The surface covered by this binder belongs to a DUF2750 domain-containing protein from Pseudoalteromonas. It is a broad, acidic face, with a polar loop, an exposed leucine patch near the amino terminus, and aromatic side chains scattered among the carboxylates. An 87-residue minibinder lay across it, using two helices and a carboxy-terminal tail. All the structures and binding effects described here came from computation, and none was measured in an experiment.

The target sequence was: MNDLELESEVVNFVTVVKQSEQVWALGAEDGGFVIVESNQFEESDVLLLWADESAALEQCKDEWEEFKPIAIDLDSLLDEWVEDLRDDNALIGINWNNDNVCVEIEPVSLARALAD

The starting binder, our first baseline, was: SEEEELLREMREELGRMYQRLMAMMAELRALEGQGEEYEALYQEYRQLYQEYRALYAERNRRVMAAARAARAAGEGGPAREWSWRRR

Computed backbone of the complex, before any changes:
């Protein structure tokens, strides 16, 4: 069976996060977190998350040099962040890479995958 | 502006590509991963996925370049920061 690459990105993220019980965001000095504009939905923000600290740290360069990886407990993500993101009509972008690509996913969809 | 129009058009196209990718993925699963129909559809999926990723990357390069230019001109604060409240 051929691997459907889009689906694999989400499965790989979920597998790592279930094991580590944490995700990584990029935090600003003032307590904010890096977001980008959605490439698929009008006027929607995308909170960037990584499964690995090293992957997040690799992106702390150029325009994002001043940010640092910040760990978020899986429980906090599921119990608090997902609801807040949903209320803000925001998405999650997983594993932004050097090609400036991530997978955008609805917070509830990611939470369902992580809770299974 | 012309750049804003282009970015909007790219987002709309990315949205259409994404929806088609989701539909193709559902069809591929229904074909149970084998047969001539599966292989033909899988090649179409791969081609569209590559085009989607390329357009996605290009749009992001343009968005980041615009943010960089605005910051250099003193027009914007820290780009793409979001303060998240915790309870």
């Amino acid at each position: 069976m051929n691997d459907l690459e889009l689906e694999s990105e989400v499965v790989n993220f979920v597998t790592v996060v279930k094991q580590s019980e944490q995700v990584w965001a990029l935090g600003a000095e003032d307590g904010g977190f890096v977001i980008v504009e959605s490439n698929q939905f009008e006027e929607s923000d995308v909170l960037l998350l990584w499964a690995d600290e090293s992957a997040a740290l690799e992106q702390c360069k150029d325009e994002w040099e001043e940010f640092k990886p910040i760990a978020i407990d899986l429980d906090s993500l599921l119990d608090e962040w997902v609801e807040d993101l949903r209320d803000d009509n925001a998405l999650i972008g997983i594993n932004w890479n050097n090609d400036n690509v991530c997978v955008e996913i609805e917070p509830v969809s990611l939470a369902r995958a992580l809770a299974d | 502006s012309e750049e804003e129009e282009l970015l909007r058009e790219m987002r709309e196209e990315l949205g259409r590509m994404y929806q088609r990718l989701m539909a193709m993925m559902a069809e591929l699963r229904a074909l149970e991963g084998q047969g001539e129909e599966y292989e033909a559809l899988y090649q179409e999926y791969r081609q569209l996925y590559q085009e989607y990723r390329a357009l996605y990357a290009e749009r992001n390069r343009r968005v980041m370049a615009a943010a960089r230019a605005a910051r250099a001109a003193g027009e914007g604060g820290p780009a793409r920061e979001w303060s998240w409240r915790r309870r």

The first step was R46Q, on the binder's second helix, where the arginine only grazed target E5. The mutation was predicted to be tolerated, and the baseline stayed. Glutamine made the same marginal contact, which suggests that the positive charge had contributed little.

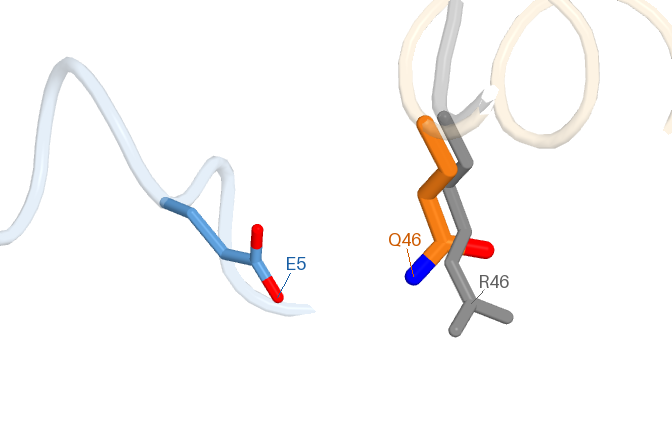
R46Q beside target E5, with the old side chain in gray, the new one in orange and target residues in blue. The close-ups each come from a single predicted structure, whose polar contacts are dashed; the discussion ignores those that don't recur across predictions.

Next came L14I, on the first helix, where leucine rested against N39 in the target's polar loop. This was predicted to improve binding and became the baseline. Isoleucine still met N39, while binder R53 gained a contact with target D99. Moving the side chain's branch closer to the backbone may have adjusted how the helices sat, though the local contacts offered no clear explanation.

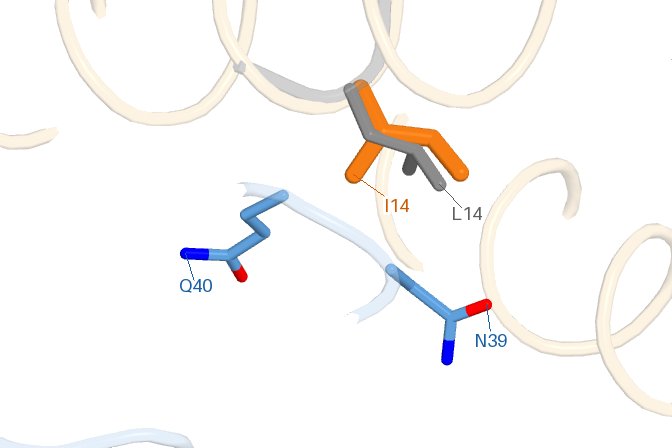
L14I with target N39 and Q40.

R59L replaced a second-helix arginine that lay against target N39 and hydrogen-bonded to it. The variant was predicted to bind worse and was dropped. Leucine hardly reached N39, and binder R11 lost its packing against target Q40 and E42. New salt bridges elsewhere apparently did not compensate. A long hydrogen-bond donor probably suits this loop better than a shorter hydrocarbon.

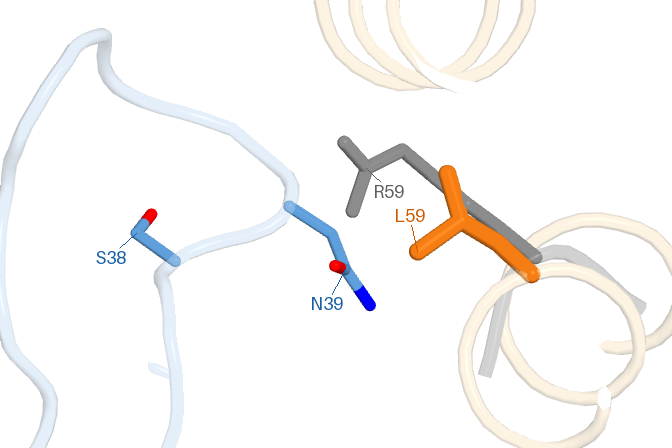
R59L with target S38 and N39.

R11N changed the first-helix arginine that stretched along target N39, Q40 and E42. It was predicted to be severely damaging, so arginine stayed. Asparagine formed hydrogen bonds to the backbone of target S38 and N39, but gave up the extended packing. Reach, and perhaps positive charge near an acidic loop, seem to have mattered more than those new bonds.

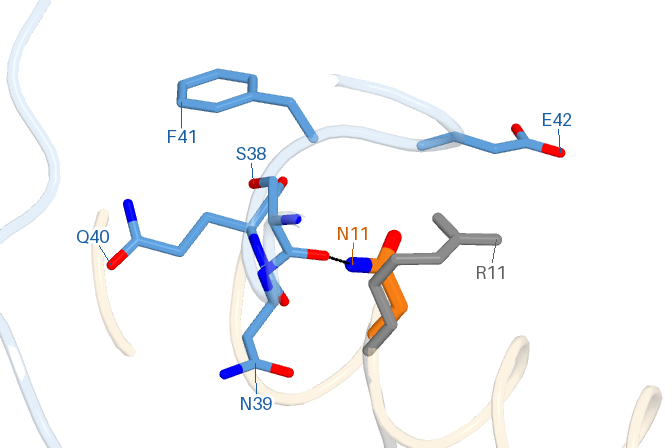
R11N along the target loop from S38 to E42.

With N60S we return to the second helix, where asparagine touched target W96 and hydrogen-bonded to N39 and the backbone of N100. The mutation was predicted to be advantageous and joined L14I in the baseline. Serine kept all those interactions and also packed against N100. Elsewhere, binder Y18 met target F41, and binder W82 met target L85. A smaller polar residue may have let the surfaces settle together while still satisfying both hydrogen-bond partners.

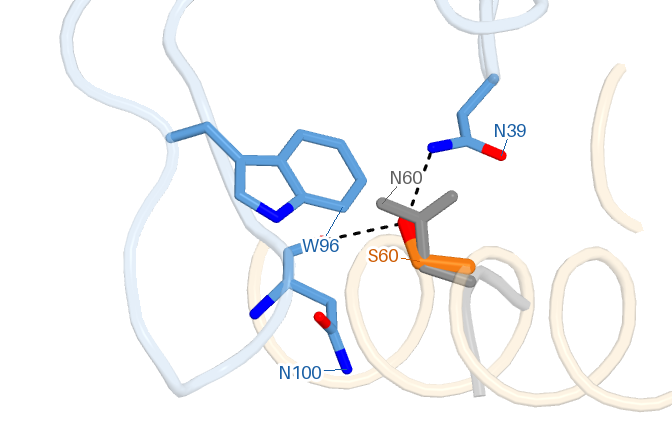
N60S among target N39, W96 and N100.

Farther along that helix, R68H replaced an arginine that formed a salt bridge with target E63. Predicted binding was essentially unchanged, and the mutation was not kept. Histidine touched E63 and hydrogen-bonded to it, plausibly standing in for the charge pair.

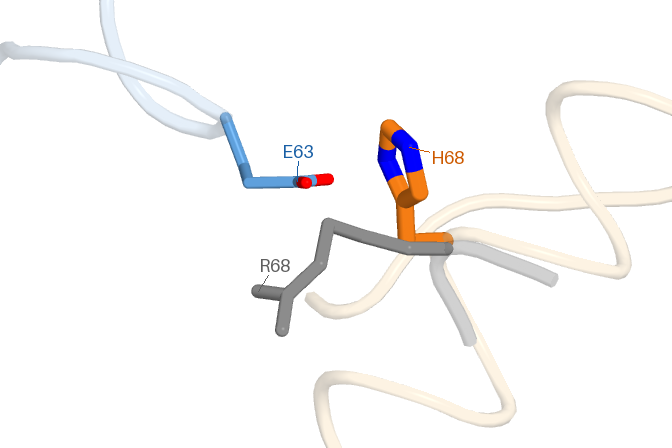
R68H opposite target E63.

R68N exchanged the same salt-bridging arginine for a small amide. This too was predicted to be tolerated, without displacing the baseline. Asparagine also contacted target E63 through a hydrogen bond, so a polar partner appeared sufficient here, even without a full charge.

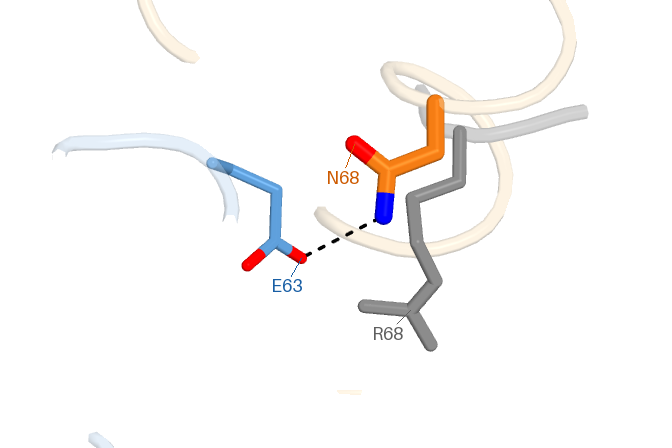
R68N opposite target E63.

In the tail, E81A removed a glutamate that sat close to another negative charge, target D30. The variant was predicted to bind about as well, and glutamate remained. Alanine brushed target I35, V36 and E37, and the tail's contacts shifted. Binder W82 gained target W64 and F67 but lost its backbone hydrogen bond to F33, while binder R80 lost its salt bridge to target D45. Those losses may have cancelled any relief from repulsion.

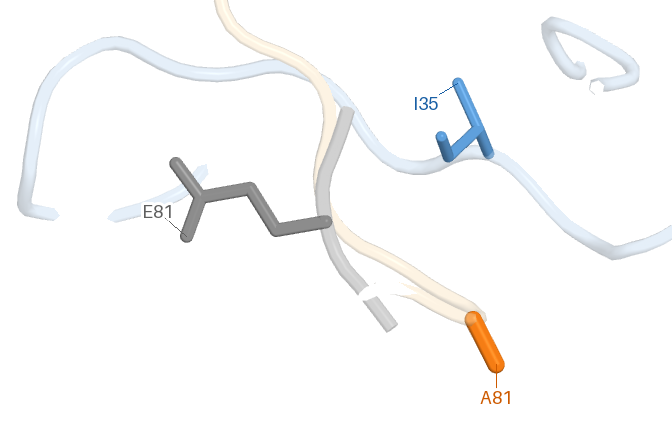
E81A near target I35, with the old binder laid onto the new pose.

R53L took away a second-helix arginine that paired with target D99 and lay against V101. The prediction was neutral, leaving the baseline alone. Leucine lost the salt bridge and scarcely touched V101. Exposed charge pairs compete with water, which may be why this one was dispensable.

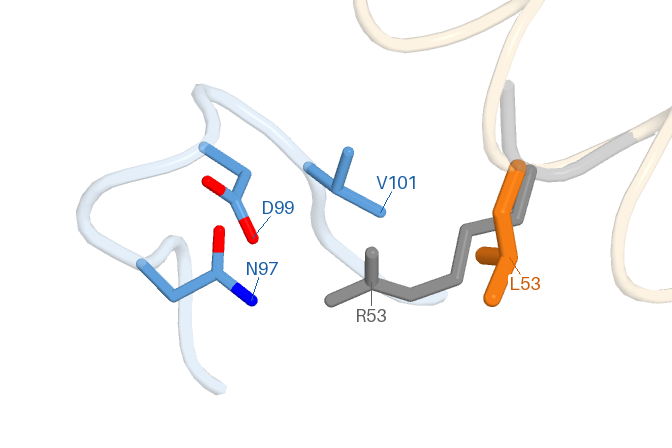
R53L with target N97, D99 and V101.

One helical turn onward, Y56F removed the hydroxyl from a tyrosine that packed against target N39, V101 and E104 and hydrogen-bonded to E104. The change was predicted to be tolerated but was not carried forward. Phenylalanine kept the packing and added target C102, suggesting that the ring could serve without the hydrogen bond.

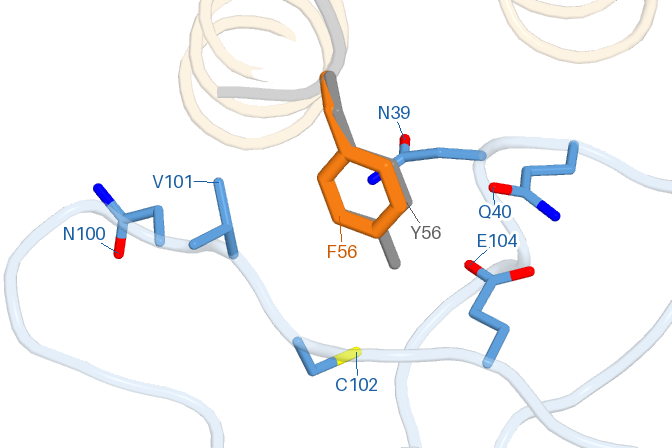
Y56F among target N39, V101, C102 and E104.

Back in the tail, R86F replaced an arginine that formed a salt bridge with target E80 and leaned on W81. Predicted binding held level, and so did the baseline. Phenylalanine retained only the W81 contact. Either aromatic packing made up for the salt bridge, or neither contributed much.

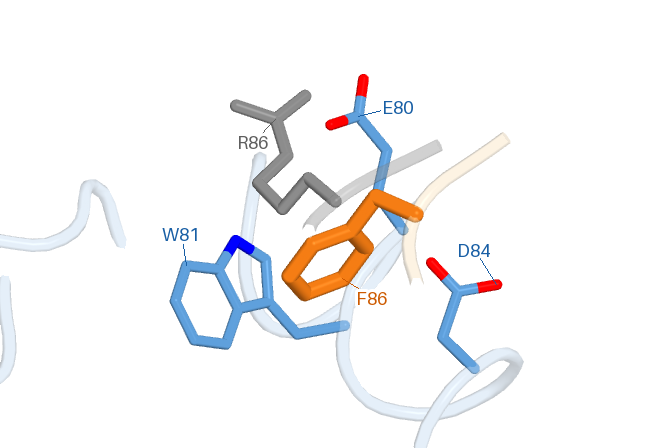
R86F with target E80, W81 and D84.

W84F shrank a tail tryptophan that rested on target W81 and D84. It was predicted to bind neither better nor worse and was set aside. Phenylalanine reached the same two residues, so the full bulk of tryptophan seemed unnecessary.

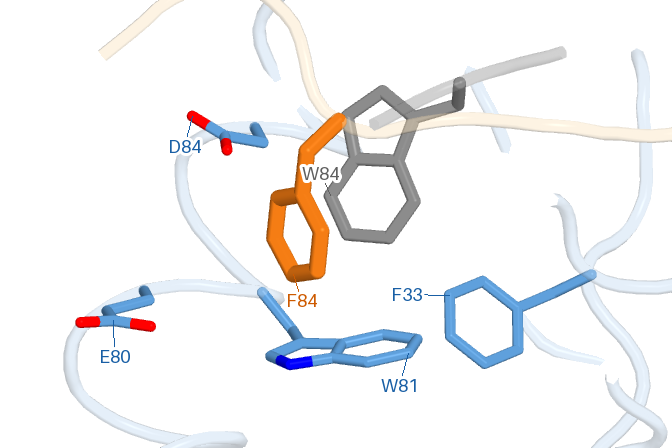
W84F near target F33, E80, W81 and D84, with the old binder laid onto the new pose.

M22E put a charge on the first helix, at a methionine with no persistent target contact in this baseline. The mutation was predicted to be tolerated, and methionine stayed. Glutamate found no steady partner either, which probably explains the indifference, although a few tail contacts disappeared.

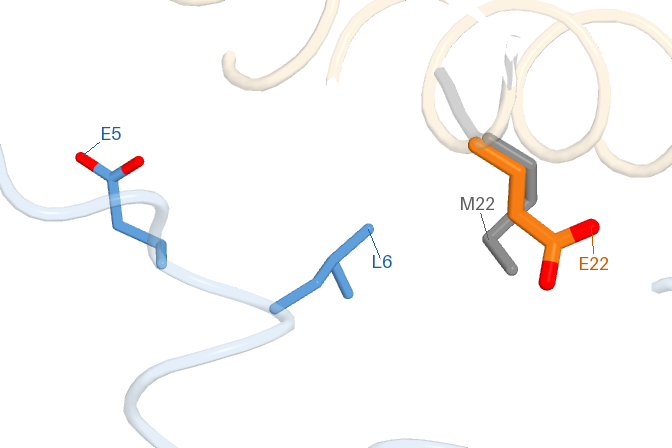
M22E near target E5 and L6.

A57R lengthened a second-helix alanine that just skimmed target D99, N100 and V101. It made no appreciable predicted difference and was not adopted. Arginine formed a salt bridge with D99 and packed against V101, but binder R53 lost V101 and binder S60 lost its hydrogen bond to target N39. The new contacts seem to have come at the neighbours' expense.

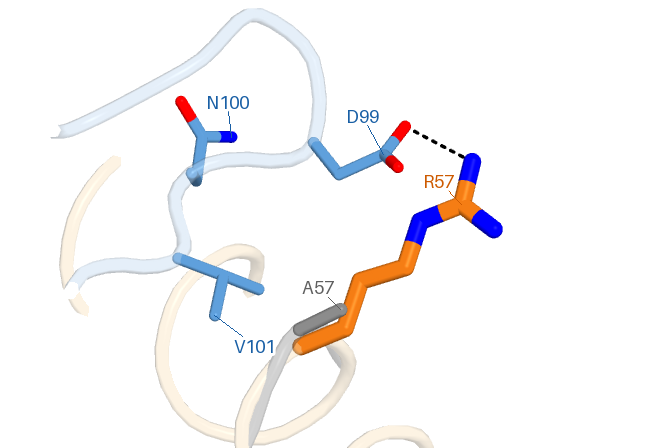
A57R with target D99, N100 and V101.

R86Q revisited the tail arginine that engaged target E80 and W81. This variant was predicted to bind much like the baseline, which stood. Glutamine kept only a glancing contact with E80. Together with the phenylalanine result, that suggests neither original interaction was worth much.

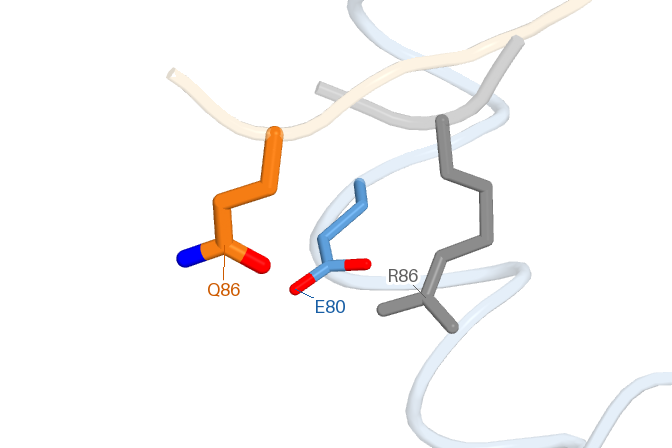
R86Q near target E80, with the old binder laid onto the new pose.

W84P put proline in place of the tail tryptophan lying on target W81 and D84. It was predicted to improve binding and entered the baseline. Proline packed against target F33 and W81, and neighbouring binder R85 gained a backbone hydrogen bond to target D84. Since phenylalanine had been neutral here, a modest reduction in size was apparently not enough. Proline's compact ring and restricted backbone may have helped the tail adopt a suitable shape.

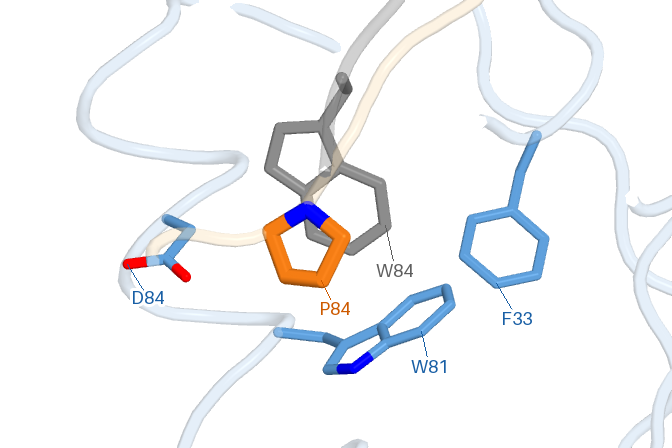
W84P near target F33, W81 and D84, with the old binder laid onto the new pose.

The best design overall was therefore L14I/N60S/W84P. It was predicted to bind far better than the start, with a confidently modelled interface.

Its sequence was: SEEEELLREMREEIGRMYQRLMAMMAELRALEGQGEEYEALYQEYRQLYQEYRALYAERSRRVMAAARAARAAGEGGPAREWSPRRR

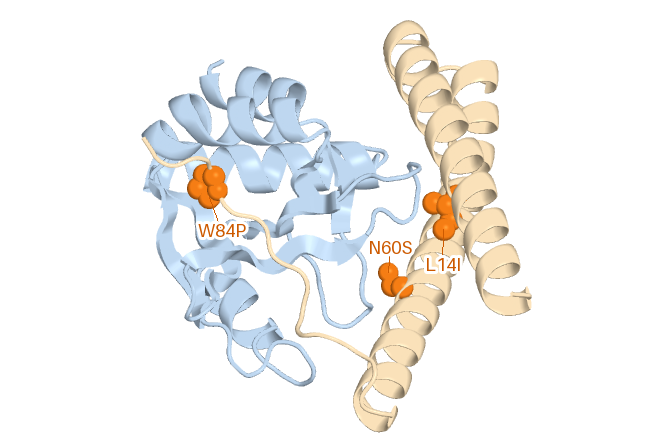
The whole final complex, with the target in pale blue, the binder in pale orange and the L14I/N60S/W84P side chains as orange spheres.

So what did this target want from a binder? The predictions favored close engagement of its loop around N39. That meant arginines at binder positions 11 and 59, isoleucine over leucine at 14, and a small hydrogen-bonding serine at 60, with either tyrosine or phenylalanine serving at 56. In the tail they favored proline at 84 against target F33 and W81. Nearby, binder R80 and W82 paired their backbones with a target strand, while binder M25 and several tyrosines covered target L4 and L6, although no mutation tested those positions directly.

The predictions were permissive at binder positions 22, 46, 53, 57, 68, 81 and 86, where adding or removing a charge changed little. What they argued against was trading the long arginines beside the N39 loop for shorter, uncharged side chains, even one that made new hydrogen bonds.